# Changing a nanobody against a Flavobacteriaceae nucleotidyltransferase-like protein

The surface this nanobody covered lay on a nucleotidyltransferase-like protein from Flavobacteriaceae. It consisted of a helical stretch near the target's N-terminus and the loops around it.

Target sequence: MLFNNYKAAISILYHLLGANNFAITGSLADYKHLGEDVLINDIDVIIVHEEILERLNPYFKLNKNKEINYPSIPHIKRVYVYNILNIKIEIFLNEKFNEIEKCSFSGLSINFVNIIGRKKELLNFIDLSKKQKDMVRIVKYNKKLKRYNLKK

Starting nanobody: QVQLQESGGGLVQAGGSLRLSCAVSGSTPNILLMGWYRQAPGKQREFVASIFSDGYTDYRDSVKGRFTISRDNAKNTVYLQMNSLKPEDTAVYYCNAYQLRGRGYTYAELYWGQGTQVTVSS

Predicted complex (target, then binder):
């Protein structure tokens, strides 16, 4: 079960960014697809129009804004980091939304990266982590990918 | 502690209008956003409209252009003006509020009102 701060942060993002302007990915999407035993630390979000982040600025400070140039994941352009209610919010600027579906969450209809999309993202991040020699991430992402592959 | 009380519900024919009110009382500093949700029998509660402390508003697509959320800071009250009502708008309408708490606003508390019935007859 998610803590109240996570639910509040997601609701804030929904209302500031707009229902159709973002999609939830990462461990929160895994929590939705794989079950409540998935650990959630950050909230990971995909956007395609960076100008919507201006709606966050009156309320929250941008902590990080970094251009991303990963040869194996060329569709990710930038990452933005906010802290909302003591939760790290990572916002990835992508070229487009792929493999998303609407899910009911706390009375809101929110876009999530679907199972097909999460498998693709995990494969891409495994490849990136191998290039970076980040063994912790390689093990973590492979473990998640195995869970998705066992799910029918 | 924040307390919310809805009023203004009732029975109205399709095409009609109603104005809901949400009176806010208690310890009210740092309310970031307030909103209206609705719940029809056998359905999950769904978002209708929200308003932020700076006046920024958001709406469910199906009510956009028909419903207007507004706030009167002097009366500490949030309103939902509902025009061109349809039978599918029939529900119990709830007001809510997110209050930021803690040093540096490290958490939020969510408050709900008791609800007010809106019934739209065809």
């Amino acid at each position: 079960m998610l803590f109240n701060n996570y639910k509040a942060a997601i609701s804030i993002l929904y209302h500031l960014l707009g229902a159709n302007n973002f999609a939830i990915t990462g461990s929160l999407a895994d929590y939705k697809h794989l079950g409540e035993d998935v650990l959630i630390n950050d909230i990971d979000v995909i956007i395609v129009h960076e100008e919507i982040l201006e709606r966050l600025n009156p309320y929250f400070k941008l902590n990080k804004n970094k251009e991303i140039n990963y040869p194996s994941i060329p569709h990710i352009k930038r990452v933005y980091v906010y802290n909302i209610l003591n939760i790290k919010i990572e916002i990835f600027l992508n070229e487009k939304f792929n493999e998303i579906e609407k899910c009911s969450f706390s009375g809101l209809s929110i876009n999530f990266v679907n199972i097909i999309g999460r498998k693709k993202e995990l494969l891409n991040f495994i490849d990136l982590s191998k290039k970076q020699k980040d063994m912790v991430r390689i093990v973590k992402y492979n473990k998640k990918l195995k869970r998705y592959n066992l799910k029918k | 502690q924040v307390q919310l009380q809805e009023s203004g519900g009732g029975l109205v024919q399709a095409g009609g209008s109603l104005r809901l009110s949400c009176a806010v009382s208690g310890s009210t500093p740092n309310i970031l956003l307030m909103g209206w949700y609705r719940q029809a029998p056998g359905k999950q509660r769904e978002f209708v409209a929200s308003i932020f402390s700076d006046g920024y508003t958001d709406y469910r697509d199906s009510v956009k252009g028909r419903f207007t959320i507004s706030r009167d800071n002097a009366k500490n009250t949030v309103y939902l003006q509902m025009n061109s009502l349809k039978p599918e708008d029939t529900a119990v309408y709830y007001c809510n509020a997110y209050q930021l708490r803690g040093r540096g606003y490290t958490y939020a508390e969510l408050y709900w009102g008791q609800g007010t019935q809106v019934t739209v007859s065809s």

Structures and binding outcomes alike came from computation, with nothing measured. Residues are numbered sequentially along each chain, without an antibody numbering scheme. Every change was made in the nanobody, and each mutant was compared with the parent sequence, meaning the best design up to that point.

## S53R+Y98L

In CDR2, S53 grazed target Y59. In CDR3, Y98 packed against target A8 and S11 and hydrogen-bonded to the latter. Following S53R+Y98L, the target was predicted to be bound better, and this mutant became the parent sequence.

R53 still only brushed target Y59, while L98 gave up the hydrogen bond and rested on target A8 and I12. Leucine may have suited this nonpolar patch, though neither change was tested alone.

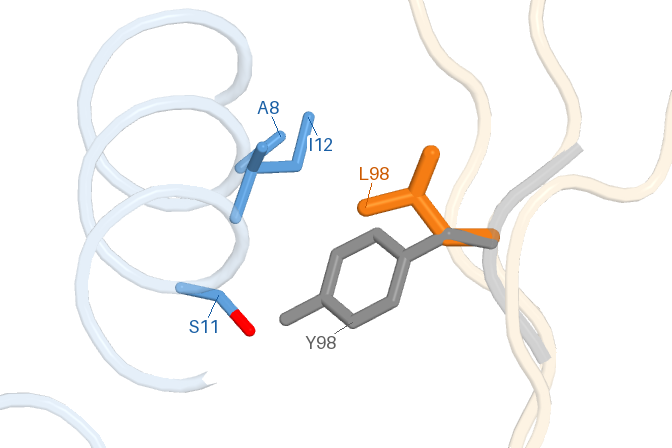
Y98L beside target A8, S11 and I12, with the old side chain gray, the new one orange and target residues blue. Only one of the repeated predictions is pictured each time, with dashes for its possible hydrogen bonds; a bond that most other predictions lack is treated as absent in the text.

## Y56N+T106H

CDR2's Y56 lay against target L16 and R55. CDR3's T106 touched target N86, and its backbone hydrogen-bonded to target N5. The binder bearing Y56N+T106H was predicted to engage the target far less tightly than the parent sequence.

No reliable pose emerged. Losing the tyrosine's broad face was one possible cause, and crowding by histidine another.

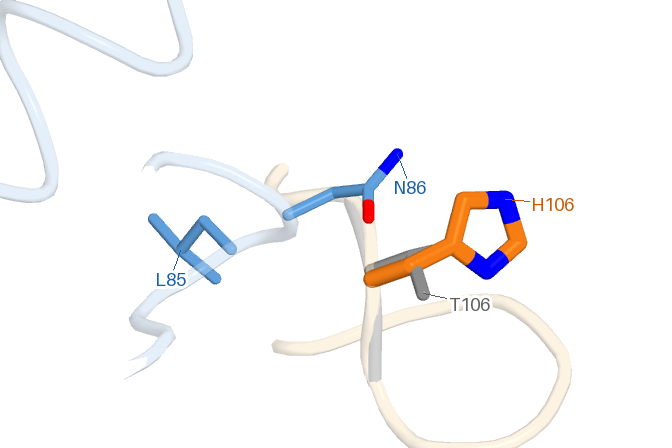
T106H near target L85 and N86.

## L33I+F52T+D58N

CDR1's L33 scarcely reached target I12. In CDR2, F52 covered target H15, L16 and Y59, and D58 hydrogen-bonded to target H15. This mutant was a keeper, predicted to bind far better, and became the parent sequence.

I33 settled against target I12 and H15, T52 retained target H15 and L16, and N58 hydrogen-bonded to the backbone of target H15. Asparagine can donate a hydrogen bond to a backbone carbonyl, which charged aspartate cannot. Elsewhere, binder L32, R53 and L100 gained packing on target L16, Y59 and F60, respectively. Binder L98 left target A8, and the hydrogen bonds from binder Q44 to target S104 and binder T106 to target N5 disappeared. The smaller residue at 52 perhaps let its neighbors seat more closely, but credit belonged to the three changes together.

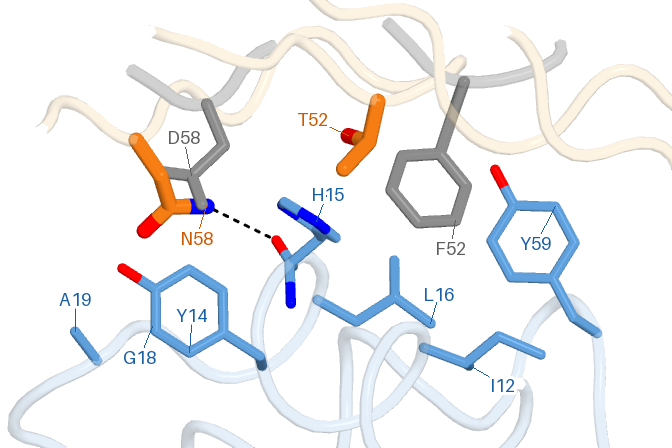
F52T and D58N around target H15, L16 and Y59.

## S50Q+Y56D+N58I

In CDR2, S50 and N58 both hydrogen-bonded to target H15, while Y56 leaned on target R55. The mutant's predicted grip was far looser than the parent's.

The complex could not be modelled with confidence. Isoleucine's side chain cannot hydrogen-bond, glutamine may have been too long, and aspartate removed a ring, so several explanations remained open.

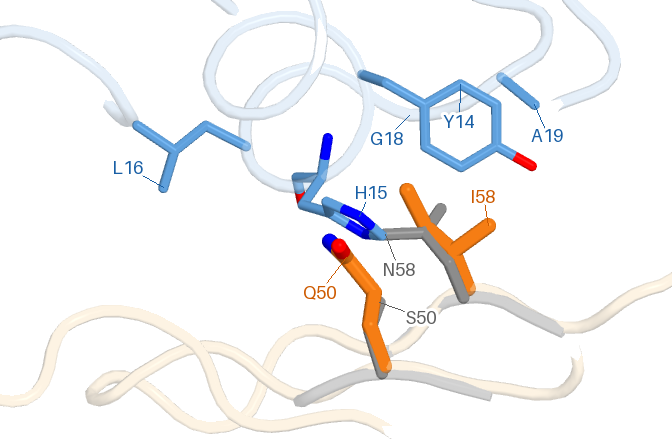
N58I and S50Q near target Y14, H15 and L16, with the mutant laid onto the parent's pose.

## P29S+G104L

Neither P29 in CDR1 nor G104 in CDR3 held a lasting contact with the target. Against the parent sequence, predicted binding was roughly a tie, and the parent stayed.

The replacements also made no steady contact, which probably explained the tolerance.

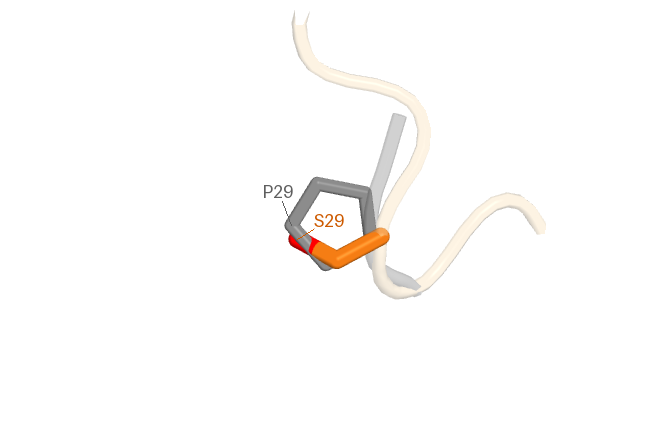
P29S, with no target residue close enough to draw.

## Y56Q+L98Y+Y105F

Binder Y56 rested on target R55, L98 on target I12, and CDR3's Y105 on target Y59. After these changes, the target was expected to be bound worse than by the parent sequence.

Q56 still met target R55, and Y98 recovered its packing on target A8 and S11 and its hydrogen bond, but left target I12. F105 only skimmed target Y59 and L85. The restored bond apparently did not make up for the packing lost.

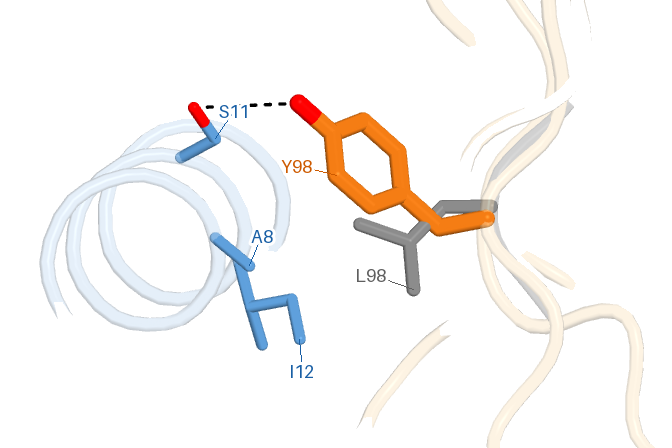
L98Y beside target A8, S11 and I12.

## G104L+L110E

These two CDR3 positions had no steady partner on the target. The binder bearing G104L+L110E engaged it about as tightly as the parent in the prediction, and was not adopted.

Both new residues remained uninvolved. Binder N58 gained a hydrogen bond to the backbone of target A19 while binder D54 lost packing on target Y59, with no evident net effect.

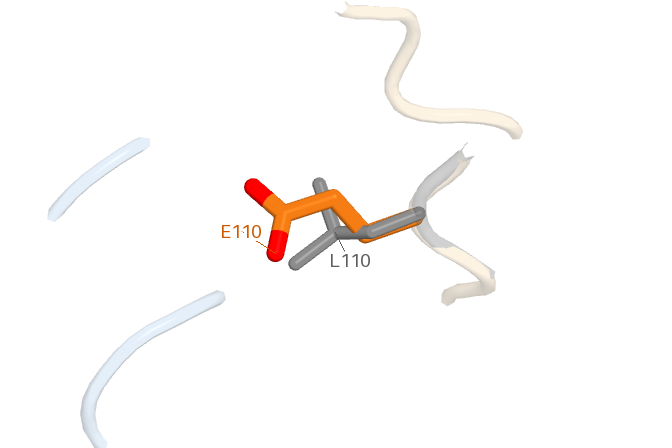
L110E, with no target residue within drawing range.

## T28I+M34V+E109D

T28 and M34 in CDR1 and E109 in CDR3 all lacked consistent target contacts. The computed verdict was essentially no gain and no loss, so the parent remained.

None of the replacements found a partner. Binder L98 regained target A8, seemingly too small an addition to matter.

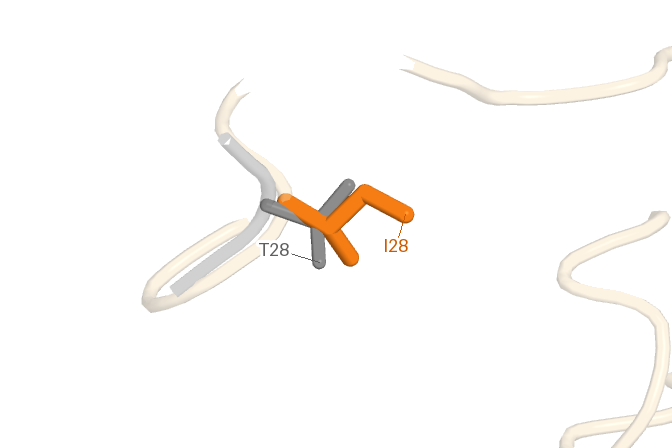
T28I, with no target residue near enough to show.

## Y56D+A108F

Binder Y56 lay along target R55, and CDR3's A108 against target L85. This mutant's modelled grip was far looser than before.

F108 spread across target N4, N5, A8 and L85, whereas D56 hardly reached target R55. An opposite charge seemed a poor substitute for a ring against arginine, although the bulky phenylalanine could also have hurt. More contacts at one position did not guarantee a better design.

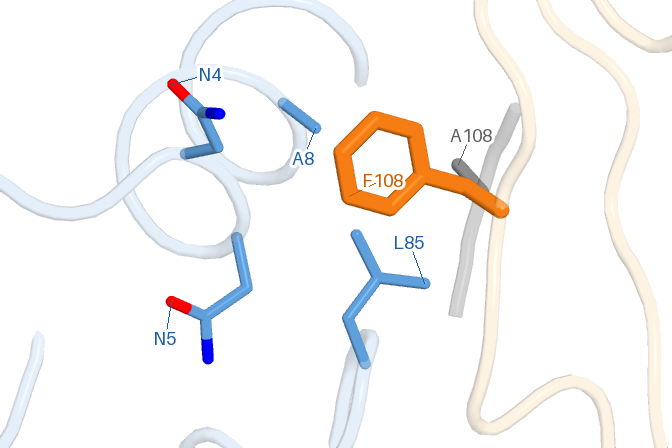
A108F among target N4, N5, A8 and L85.

## S50N+D54N+Y56I

Within CDR2, S50 hydrogen-bonded to target H15, D54 hydrogen-bonded to and packed against target Y59, and Y56 met target R55. Comparing predicted binding gave a large advantage to the parent sequence.

The nanobody adopted a different pose. N50 bonded to the backbone of target P58, and N54 and I56 had no stable contacts. Altering three anchors together probably undermined the original arrangement.

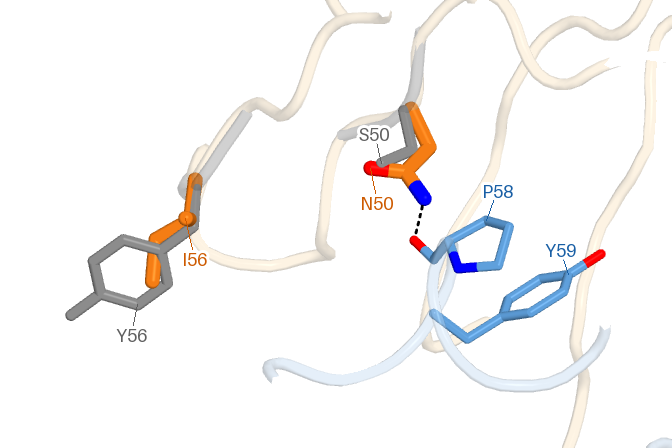
S50N and Y56I near target P58 and Y59, with the parent laid onto the new pose.

## R53Y+L98F+Y107N

Binder R53 packed against target Y59 and L98 against target I12, while CDR3's Y107 lightly touched target N5 and L85. Following these changes, the target was predicted to be bound far worse.

F98 covered target A8, S11 and I12, but Y53 only grazed target Y59 and N107 only grazed target L85. Binder L32 lost target I12, and binder D54 lost its packing on target Y59. The new rings may have displaced their neighbors.

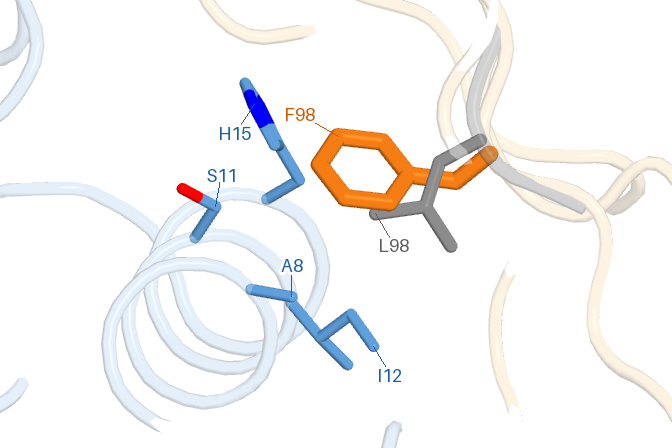
L98F beside target A8, S11, I12 and H15.

## L32H+Y56H+N58E

CDR1's L32 bridged target I12, L16 and Y59. Binder Y56 touched target R55, and N58 bonded to the backbone of target H15. The binder bearing these changes was predicted to engage less tightly than the parent.

H32 kept only target Y59, H56 contacted target L16 and R55, and E58 lay against target H15 and G18 without the hydrogen bond. Binder R53 and D54 both lost hold of target Y59. A polar ring at 32 likely matched the hydrophobic patch poorly.

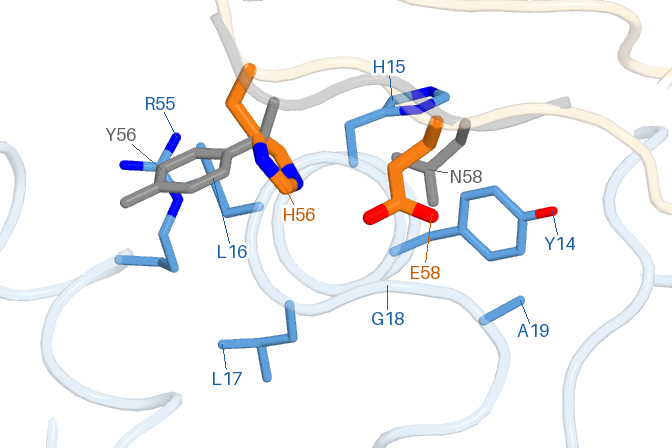
N58E and Y56H around target H15, L16, G18 and R55.

## Y56W+Y107F

Binder Y56 sat against target R55, and Y107 just reached target N5 and L85. The prediction showed no real gain or loss, and the parent was retained.

W56 and F107 reproduced those contacts. Tryptophan presumably offered arginine the same kind of broad, electron-rich face as tyrosine.

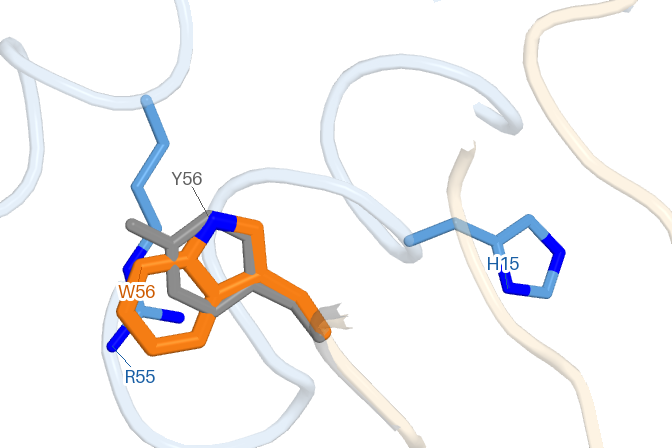
Y56W near target H15 and R55.

## L32W+L100Y

Binder L32 nestled among target I12, L16 and Y59, and CDR3's L100 against target F60. The mutant's expected grip was far looser than the parent's.

No trustworthy pose was found. One or both aromatic replacements may have been too large for spaces that leucine had filled.

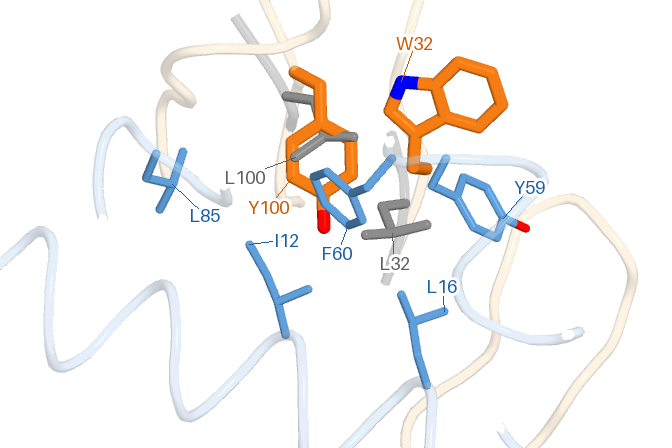
L32W and L100Y near target I12, L16, Y59 and F60.

## T52S+R53L+Y56F

Binder T52 contacted target H15 and L16, R53 target Y59, and Y56 target R55. In predicted binding, the advantage went to the parent sequence by a wide margin.

The pose changed, leaving S52 and L53 without steady partners and F56 on target K61. Even removing threonine's methyl and tyrosine's hydroxyl may have mattered, but their effects could not be separated from losing the arginine.

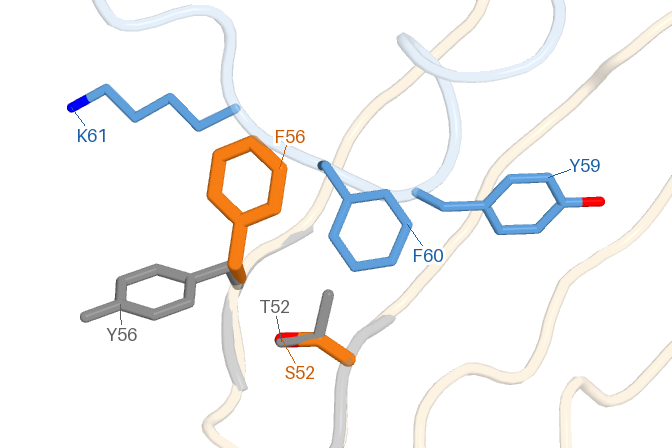
Y56F and T52S near target Y59, F60 and K61, with the parent laid onto the new pose.

## L32S+Y56D

Binder L32 spanned target I12, L16 and Y59, while Y56 covered target R55. After L32S+Y56D, the target was expected to be bound far worse.

The modelling gave no dependable pose. Two small polar side chains probably left too little surface to bury.

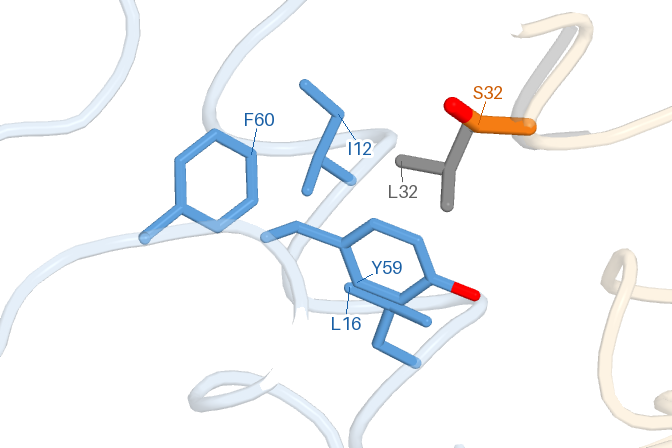
L32S near target I12, L16, Y59 and F60, with the mutant laid onto the parent's pose.

## R53F+Y56N

Binder R53 and Y56 lay against target Y59 and R55, respectively. The binder bearing R53F+Y56N was predicted to engage far less tightly than the parent.

Its placement was uncertain. Both mutants containing Y56N had fared this way, casting suspicion on that change without isolating it.

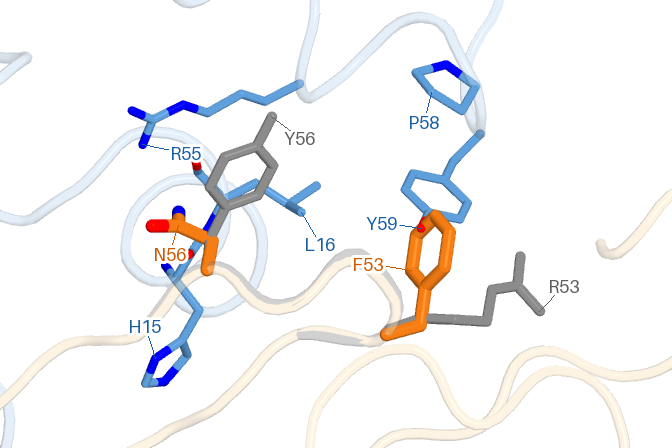
R53F and Y56N near target R55, P58 and Y59, with the mutant laid onto the parent's pose.

## I33L+Y56F+R101Y

Binder I33 packed against target I12 and H15, Y56 met target R55, and CDR3's R101 had no steady contact. This mutant was predicted to bind worse and was dropped.

L33 kept only target H15, F56 stayed on target R55, and Y101 found no partner. Isoleucine's branching may have reached target I12 better, though the missing hydroxyl at 56 could have contributed.

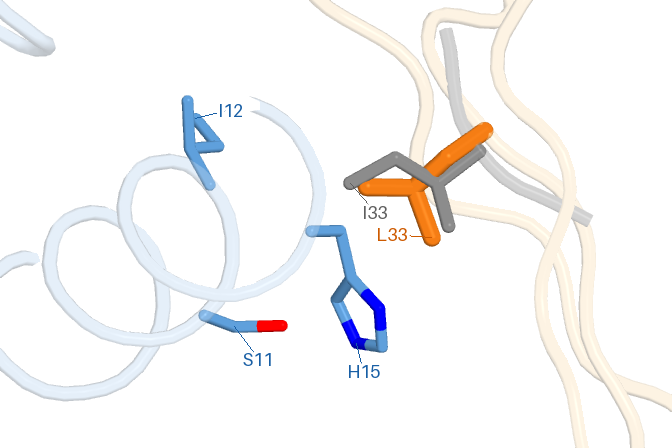
I33L beside target S11, I12 and H15.

## What this target wants from a binder

The best design carried L33I+F52T+S53R+D58N+Y98L. It had a confidently modelled interface and was predicted to bind far better than the starting nanobody.

Final nanobody: QVQLQESGGGLVQAGGSLRLSCAVSGSTPNILIMGWYRQAPGKQREFVASITRDGYTNYRDSVKGRFTISRDNAKNTVYLQMNSLKPEDTAVYYCNALQLRGRGYTYAELYWGQGTQVTVSS

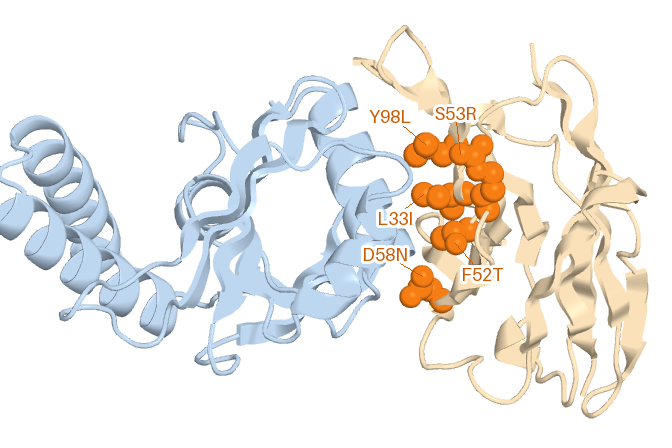
The final complex, with the target pale blue, the binder pale orange and side chains differing from the start as orange spheres.

The predictions favored medium-sized aliphatic side chains on the target's hydrophobic patch: binder L32, I33 and L98 around target I12, and binder L100 on target F60. Around target H15, they favored compact binder residues, with S50 and N58 hydrogen-bonding and T52 packing. Framework F47, never varied, also packed there and paired its backbone with target G107.

Target Y59 was held by binder L32, R53, D54 and Y105. Target R55 appeared to prefer tyrosine or tryptophan at binder position 56, since every mutant with another residue there had weaker predicted binding.

Because changes always came in groups, these preferences remained inferences. The predictions argued against bulky or polar replacements for the interface leucines, small polar residues at 56, and disruption of the hydrogen bonds to target H15. Changes confined to binder positions without steady contacts offered no predicted gain.